Q: The target is uncharacterized protein MJ0905 from Methanocaldococcus jannaschii.

Target sequence: MSLAFIDPMIIRSLNKSKLRKKILYLLYKMYPHGIYLSEISRRVRSDPSNVLGCLKGMNGRYNGHFSLIELGLVECVERGGVKIYKLTDYGKKIVEVLKDQDSDFIESLRW

Starting minibinder: SLVALLRGPDPYIGIRAYAQVEENAAERGISPSEVSGESEEEIEEAKRLWDKFAGEYYDRLLLNN

Modelled complex:
Amino acid sequence: MSLAFIDPMIIRSLNKSKLRKKILYLLYKMYPHGIYLSEISRRVRSDPSNVLGCLKGMNGRYNGHFSLIELGLVECVERGGVKIYKLTDYGKKIVEVLKDQDSDFIESLRW
Amino acid sequence: SLVALLRGPDPYIGIRAYAQVEENAAERGISPSEVSGESEEEIEEAKRLWDKFAGEYYDRLLLNN
């Protein structure tokens, strides 16, 4: 997959939100494992409500953009009554294309 | 209570319960204390115990991937 085939809405959403990028790259590092909301919040150092908004939205678009789940990059899986969030196969492919242009940002992340 | 579960013989029950409380709180835009009915002090202790158990697990995953 090349950058030219990535949905422009994905590019726009990620370029306007460092939090969305942090979440996305965390889930990439954990792939194929899923993570609880509380742990995502802890690792990206953002309130759980802000993280949840990036993941699922809050009854519509969050910050005027589709959520990571609405973009098809992330899925929510329920196990034993608790939700975990993981990168989809599509999301993994998207990140593998984008990470080459984001190498400085990725290297600056501290988990 | 969340602390009692996290200190119990199977702390994983407490890990899942805390995760559920925090998710529900975030969905509703209220505090974990309001969701669980526990004091803020009890929630902070549960969070500390969570960090001890779940955080160590995820630290290992992050180092090995």

A: All structures and binding changes here are computed predictions, not measurements.

Q: What does Y58F do to the binder?

A: Predicted binding is about unchanged, so the starting design remains the current lead. On helix 4, either ring rests against target M30, I35, Y36 and E39, suggesting the hydroxyl adds little.

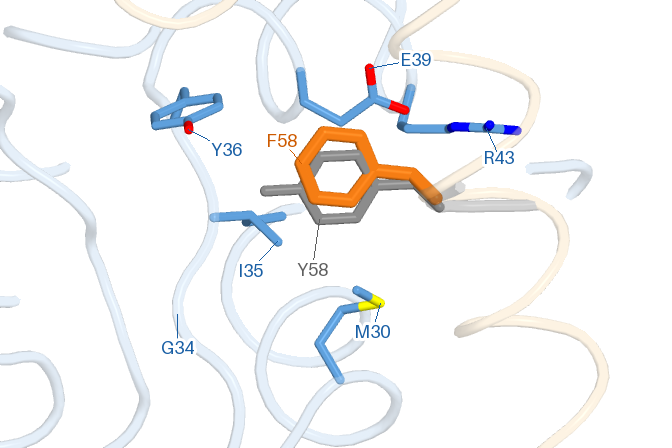
Y58F near target M30, I35, Y36 and E39, with the old side chain gray, the new orange and target residues blue. Throughout, dashed lines are the polar contacts of just the one model drawn; a bond that most other predictions lack is treated as absent in the text.

Q: What about Q20Y+E27D+Y58E?

A: This design is far less likely to bind, by the model, and has no reliable placement. Originally, binder Q20 hydrogen-bonds to target G81's backbone, and binder E27 pairs with target K56 and K83. Replacing the ring at 58 with a charge may be costly, but no mutation is isolated.

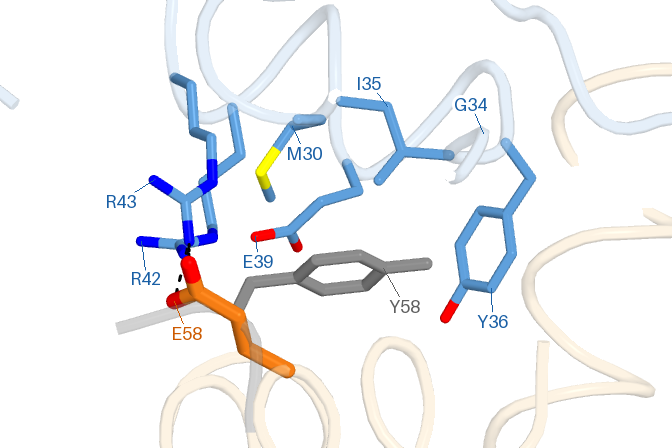
Y58E beside target M30, I35, Y36 and E39.

Q: And R16A+Y58L+D59E?

A: It is predicted to bind more weakly. Alanine gives up target G80 and V82, leucine touches target M30 and R43 but misses I35, Y36 and E39, and glutamate loses the salt bridge to target R43. Any of these could matter.

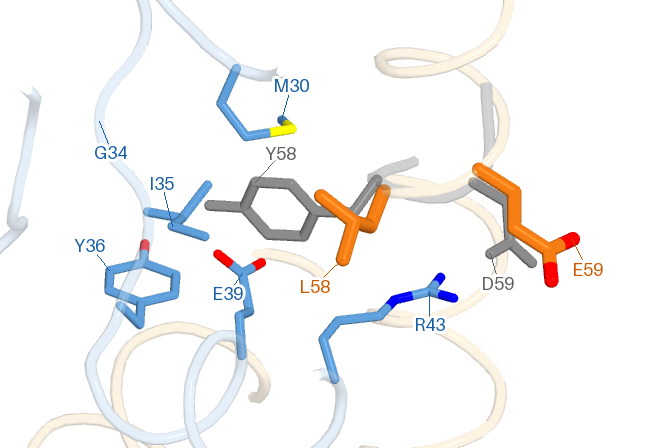
Y58L+D59E with target M30, Y36 and R43.

Q: How does Y18F fare?

A: It is computed to be slightly favorable and becomes the current lead. Either ring on helix 2 only grazes target S38, so the contacts don't explain the gain.

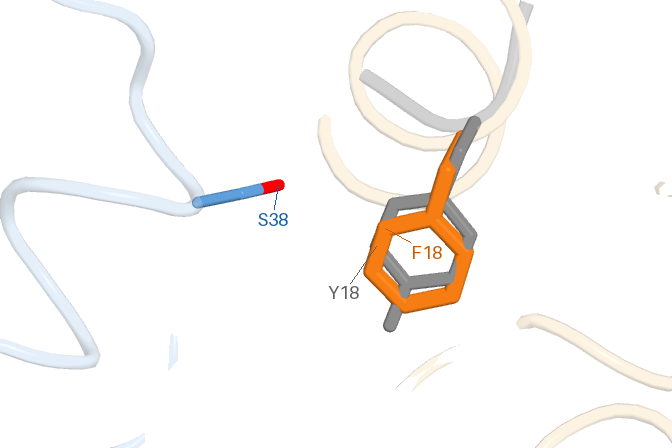
Y18F next to target S38.

Q: What happens with I13A+W50F+A54S?

A: Predicted binding holds level, and the mutations are not kept. Binder position 13 makes no lasting contact. Phenylalanine trades target Y36 for E39, and serine hydrogen-bonds to that same glutamate, while binder D51 loses its salt bridge to target R42.

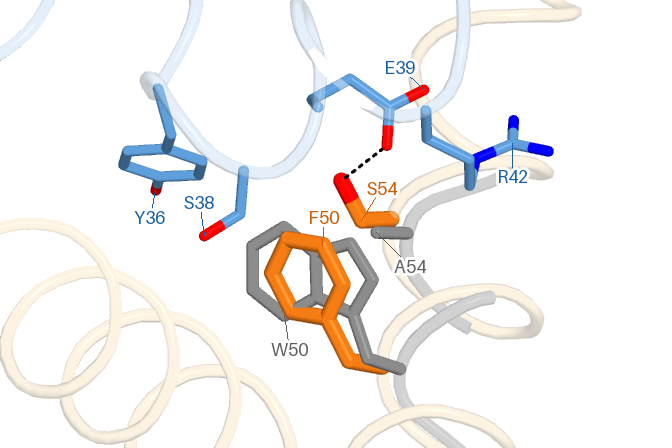
W50F+A54S with target Y36, S38, E39 and R42.

Q: And A26V+S36T+W50F?

A: The design is computed to be neutral, so the current lead stands. Valine adds target S49 to alanine's contacts with P48 and L52, phenylalanine loses target Y36, and binder position 36 stays off the interface. Gains and losses may cancel.

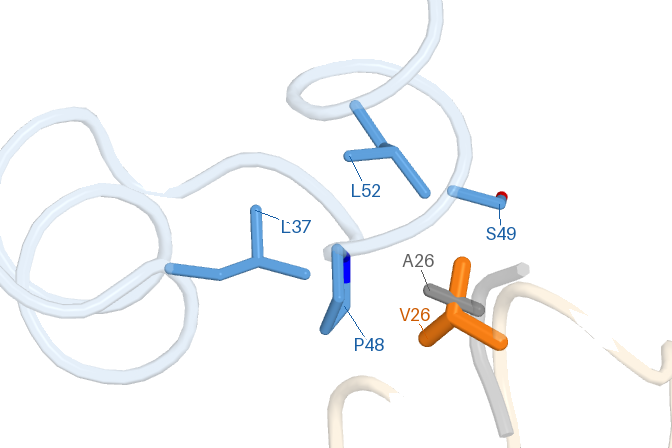
A26V among target L37, P48, S49 and L52.

Q: What does A54S do alone?

A: It is predicted to destabilize the complex. Serine hydrogen-bonds to target E39, which alanine hardly reaches, but binder I15, E22 and E23 lose interactions with target Y36, S38 and Y85, respectively. The new bond may come at the expense of helix 2's fit.

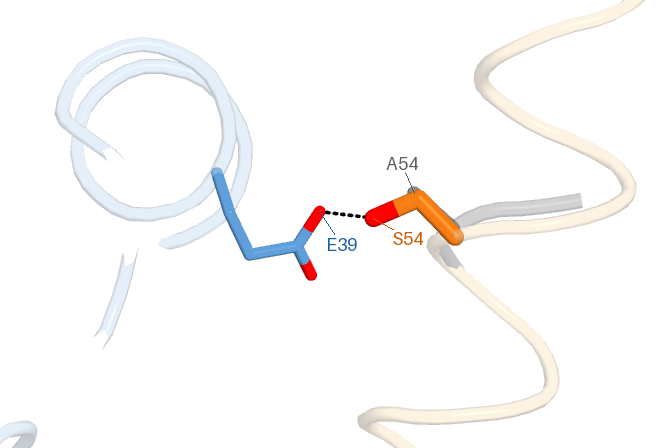
A54S beside target E39.

Q: How about D51Q+G55E+Y58K?

A: By the model, binding is much less likely, with no dependable bound arrangement. The mutations remove the acid paired with target R42, enlarge a glycine whose backbone bonds to target R43, and exchange a packed ring for a charge. Their effects can't be separated.

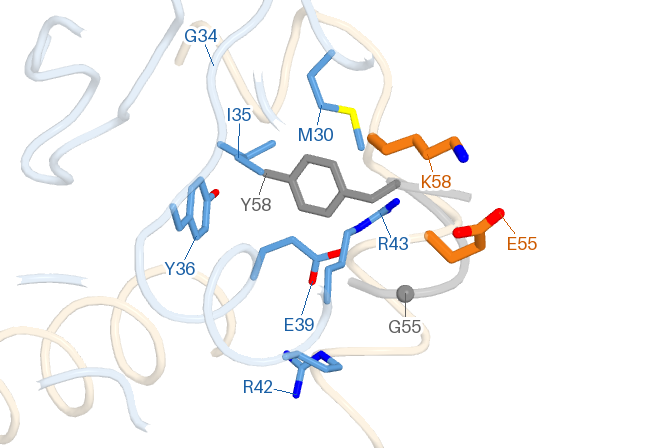
G55E+Y58K near target M30, Y36, R42 and R43.

Q: What comes of L62W?

A: Weaker binding is predicted. On helix 4, tryptophan keeps leucine's contacts with target K29, M30 and W111 and swaps R43 for L26. Helix 2 loses packing against target Y36 and V82, so the added bulk may shift the binder.

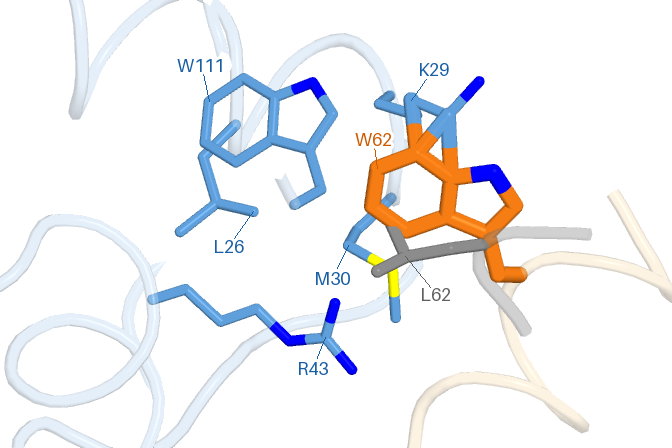
L62W among target L26, K29, M30, R43 and W111.

Q: And W50F by itself?

A: Predicted stability is about the same, and the current lead stays. The smaller ring still lies against target Y36 and S38, so tryptophan's extra size seems dispensable.

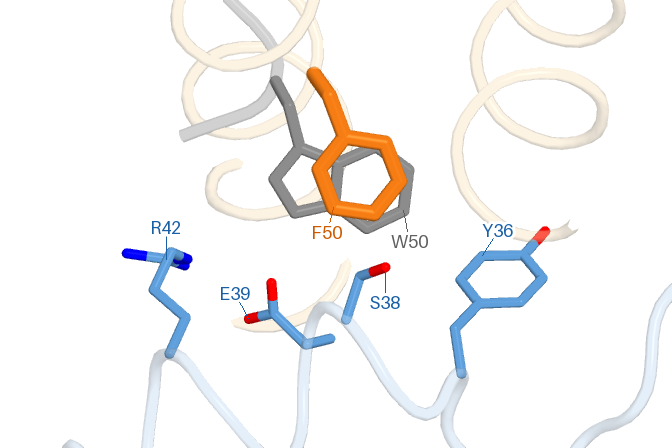
W50F near target Y36 and S38.

Q: What does G55E do?

A: It is computed to be unfavorable. A salt bridge to target R42 replaces glycine's backbone hydrogen bond to target R43, while helix 2 loses packing against target Y36 and V82. The new charge pair apparently doesn't repay the losses.

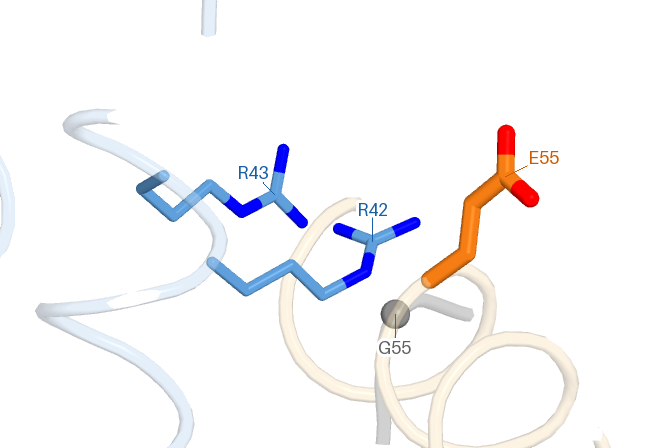
G55E with target R42 and R43.

Q: What about Q20T+A54N+Y58H?

A: This design is predicted to bind more weakly. Threonine keeps the bond to target G81, and asparagine gains hydrogen bonds to target Y36 and E39. Histidine bonds to target R43 but loses tyrosine's broad packing, which polar contacts may not replace.

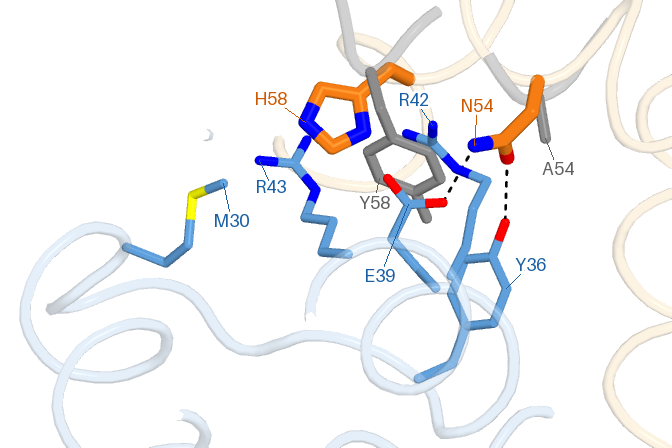
A54N+Y58H near target Y36, E39 and R43, with the old binder overlaid on the new pose.

Q: And E22S+E23Y+Y58E?

A: It is far less likely to bind, by the model, which finds no convincing docking. In the current lead, binder E22 hydrogen-bonds to target S38, and binder E23 engages target L37, K56, K83 and Y85. Changing both along with binder Y58 plausibly undermines both contacting helices.

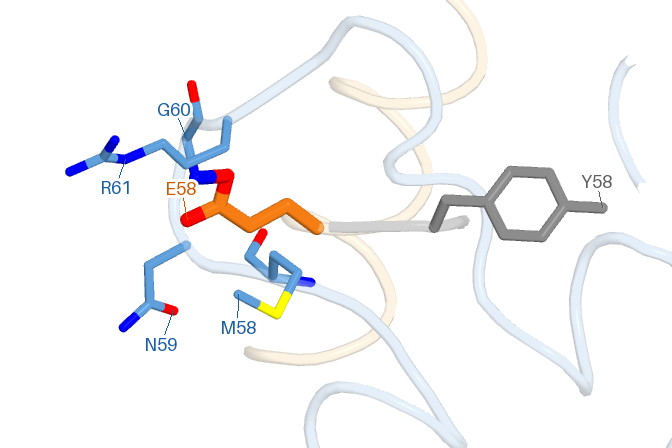
Y58E near target M58, N59, G60 and R61, with the old binder overlaid on the new pose.

Q: How does G55D turn out?

A: It is computed to be neutral and is not kept. Like glutamate, aspartate trades the backbone bond to target R43 for a salt bridge to R42. Its shorter chain may fit more easily, though helix 2 again loses contacts.

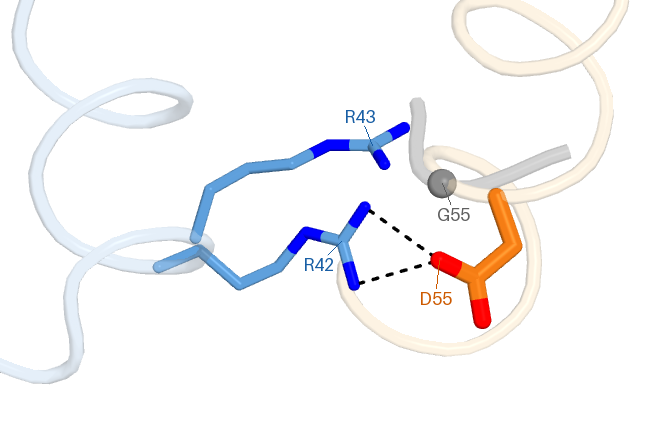
G55D with target R42 and R43.

Q: What happens with I15M+W50F+A54S?

A: The design is predicted to bind more tightly and becomes the current lead. Methionine, on helix 2, meets target Y36 as isoleucine does, phenylalanine retains target Y36 and S38, and serine bonds to target E39. Since W50F alone is neutral and A54S alone unfavorable, methionine or the combination may be responsible.

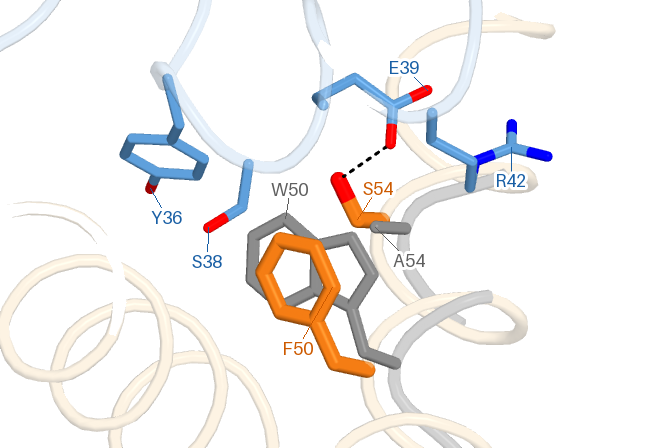
W50F+A54S beside target Y36, S38, E39 and R42.

Q: And L6F?

A: It is predicted to stabilize the complex greatly, giving a new current lead. Neither residue, on helix 1, touches the target consistently, and the added contact between binder F50 and target E39 hardly explains so much. Better packing within the binder is one possibility.

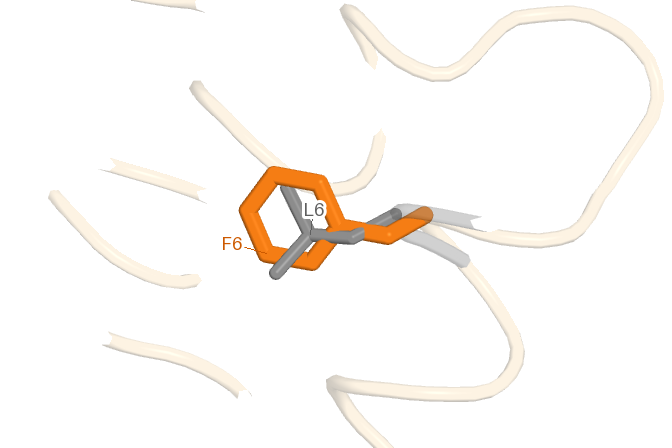
L6F, with no target residue close enough to draw.

Q: What does E27M do?

A: Predicted binding barely moves, so the current lead stays. Methionine keeps the contact with target L52 but loses the salt bridges to target K56 and K83. These may be dispensable, or offset by new contacts from binder R16 and Y58 to target Y36.

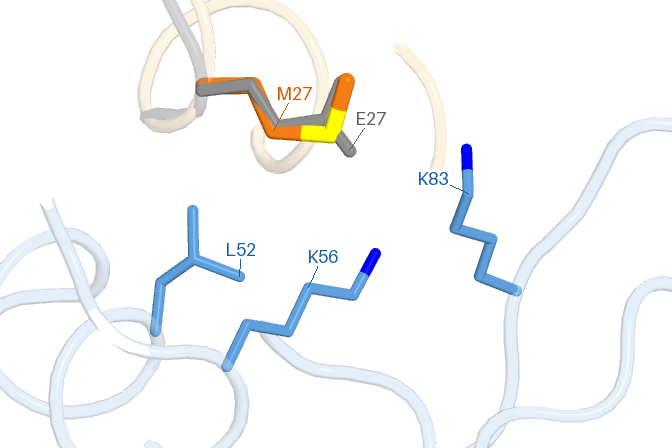
E27M near target L52, K56 and K83.

Q: And A19F?

A: Binding becomes far less likely, by the model, and no trustworthy complex emerges. Binder A19, on helix 2, sits against target Y36, probably leaving no room for a ring.

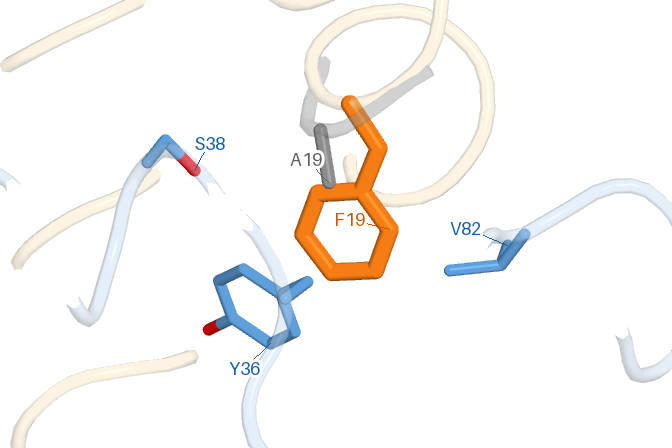
A19F beside target Y36, S38 and V82.

Q: Which design is best overall?

A: The one carrying L6F+I15M+Y18F+W50F+A54S, predicted to bind far more tightly than the start, with a confidently modelled interface.

Its sequence: SLVALFRGPDPYIGMRAFAQVEENAAERGISPSEVSGESEEEIEEAKRLFDKFSGEYYDRLLLNN

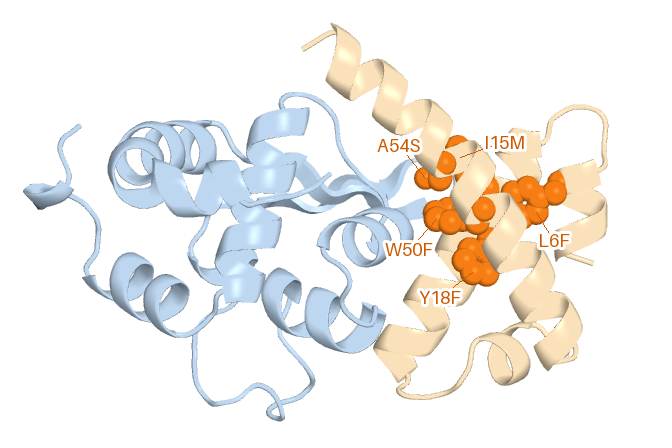
The final complex, with the target pale blue, the binder pale orange and mutated side chains as orange spheres.

Q: What does this target want from a binder?

A: The predictions favor surrounding target Y36 with nonpolar side chains from helices 2 and 4: methionine at binder position 15, a small residue at 19, an aromatic at 50, and tyrosine or phenylalanine at 58. Binder L61 and L62 extend this surface toward target H33 and M30. Away from the interface, they favor phenylalanine at 6.

The best design also keeps binder acids E22, E23 and D59 facing target S38, K56 and R43, though none is varied alone. Binder position 27 tolerates losing its charge, and S54 appears in an improved design only alongside M15 and F50.

The predictions argue against bulky rings at binder positions 19 and 62, glutamate at 55, and combinations that replace the six-membered ring at 58, especially with a charge. They do not favor an extra hydrogen bond or salt bridge gained at the cost of packing against target Y36.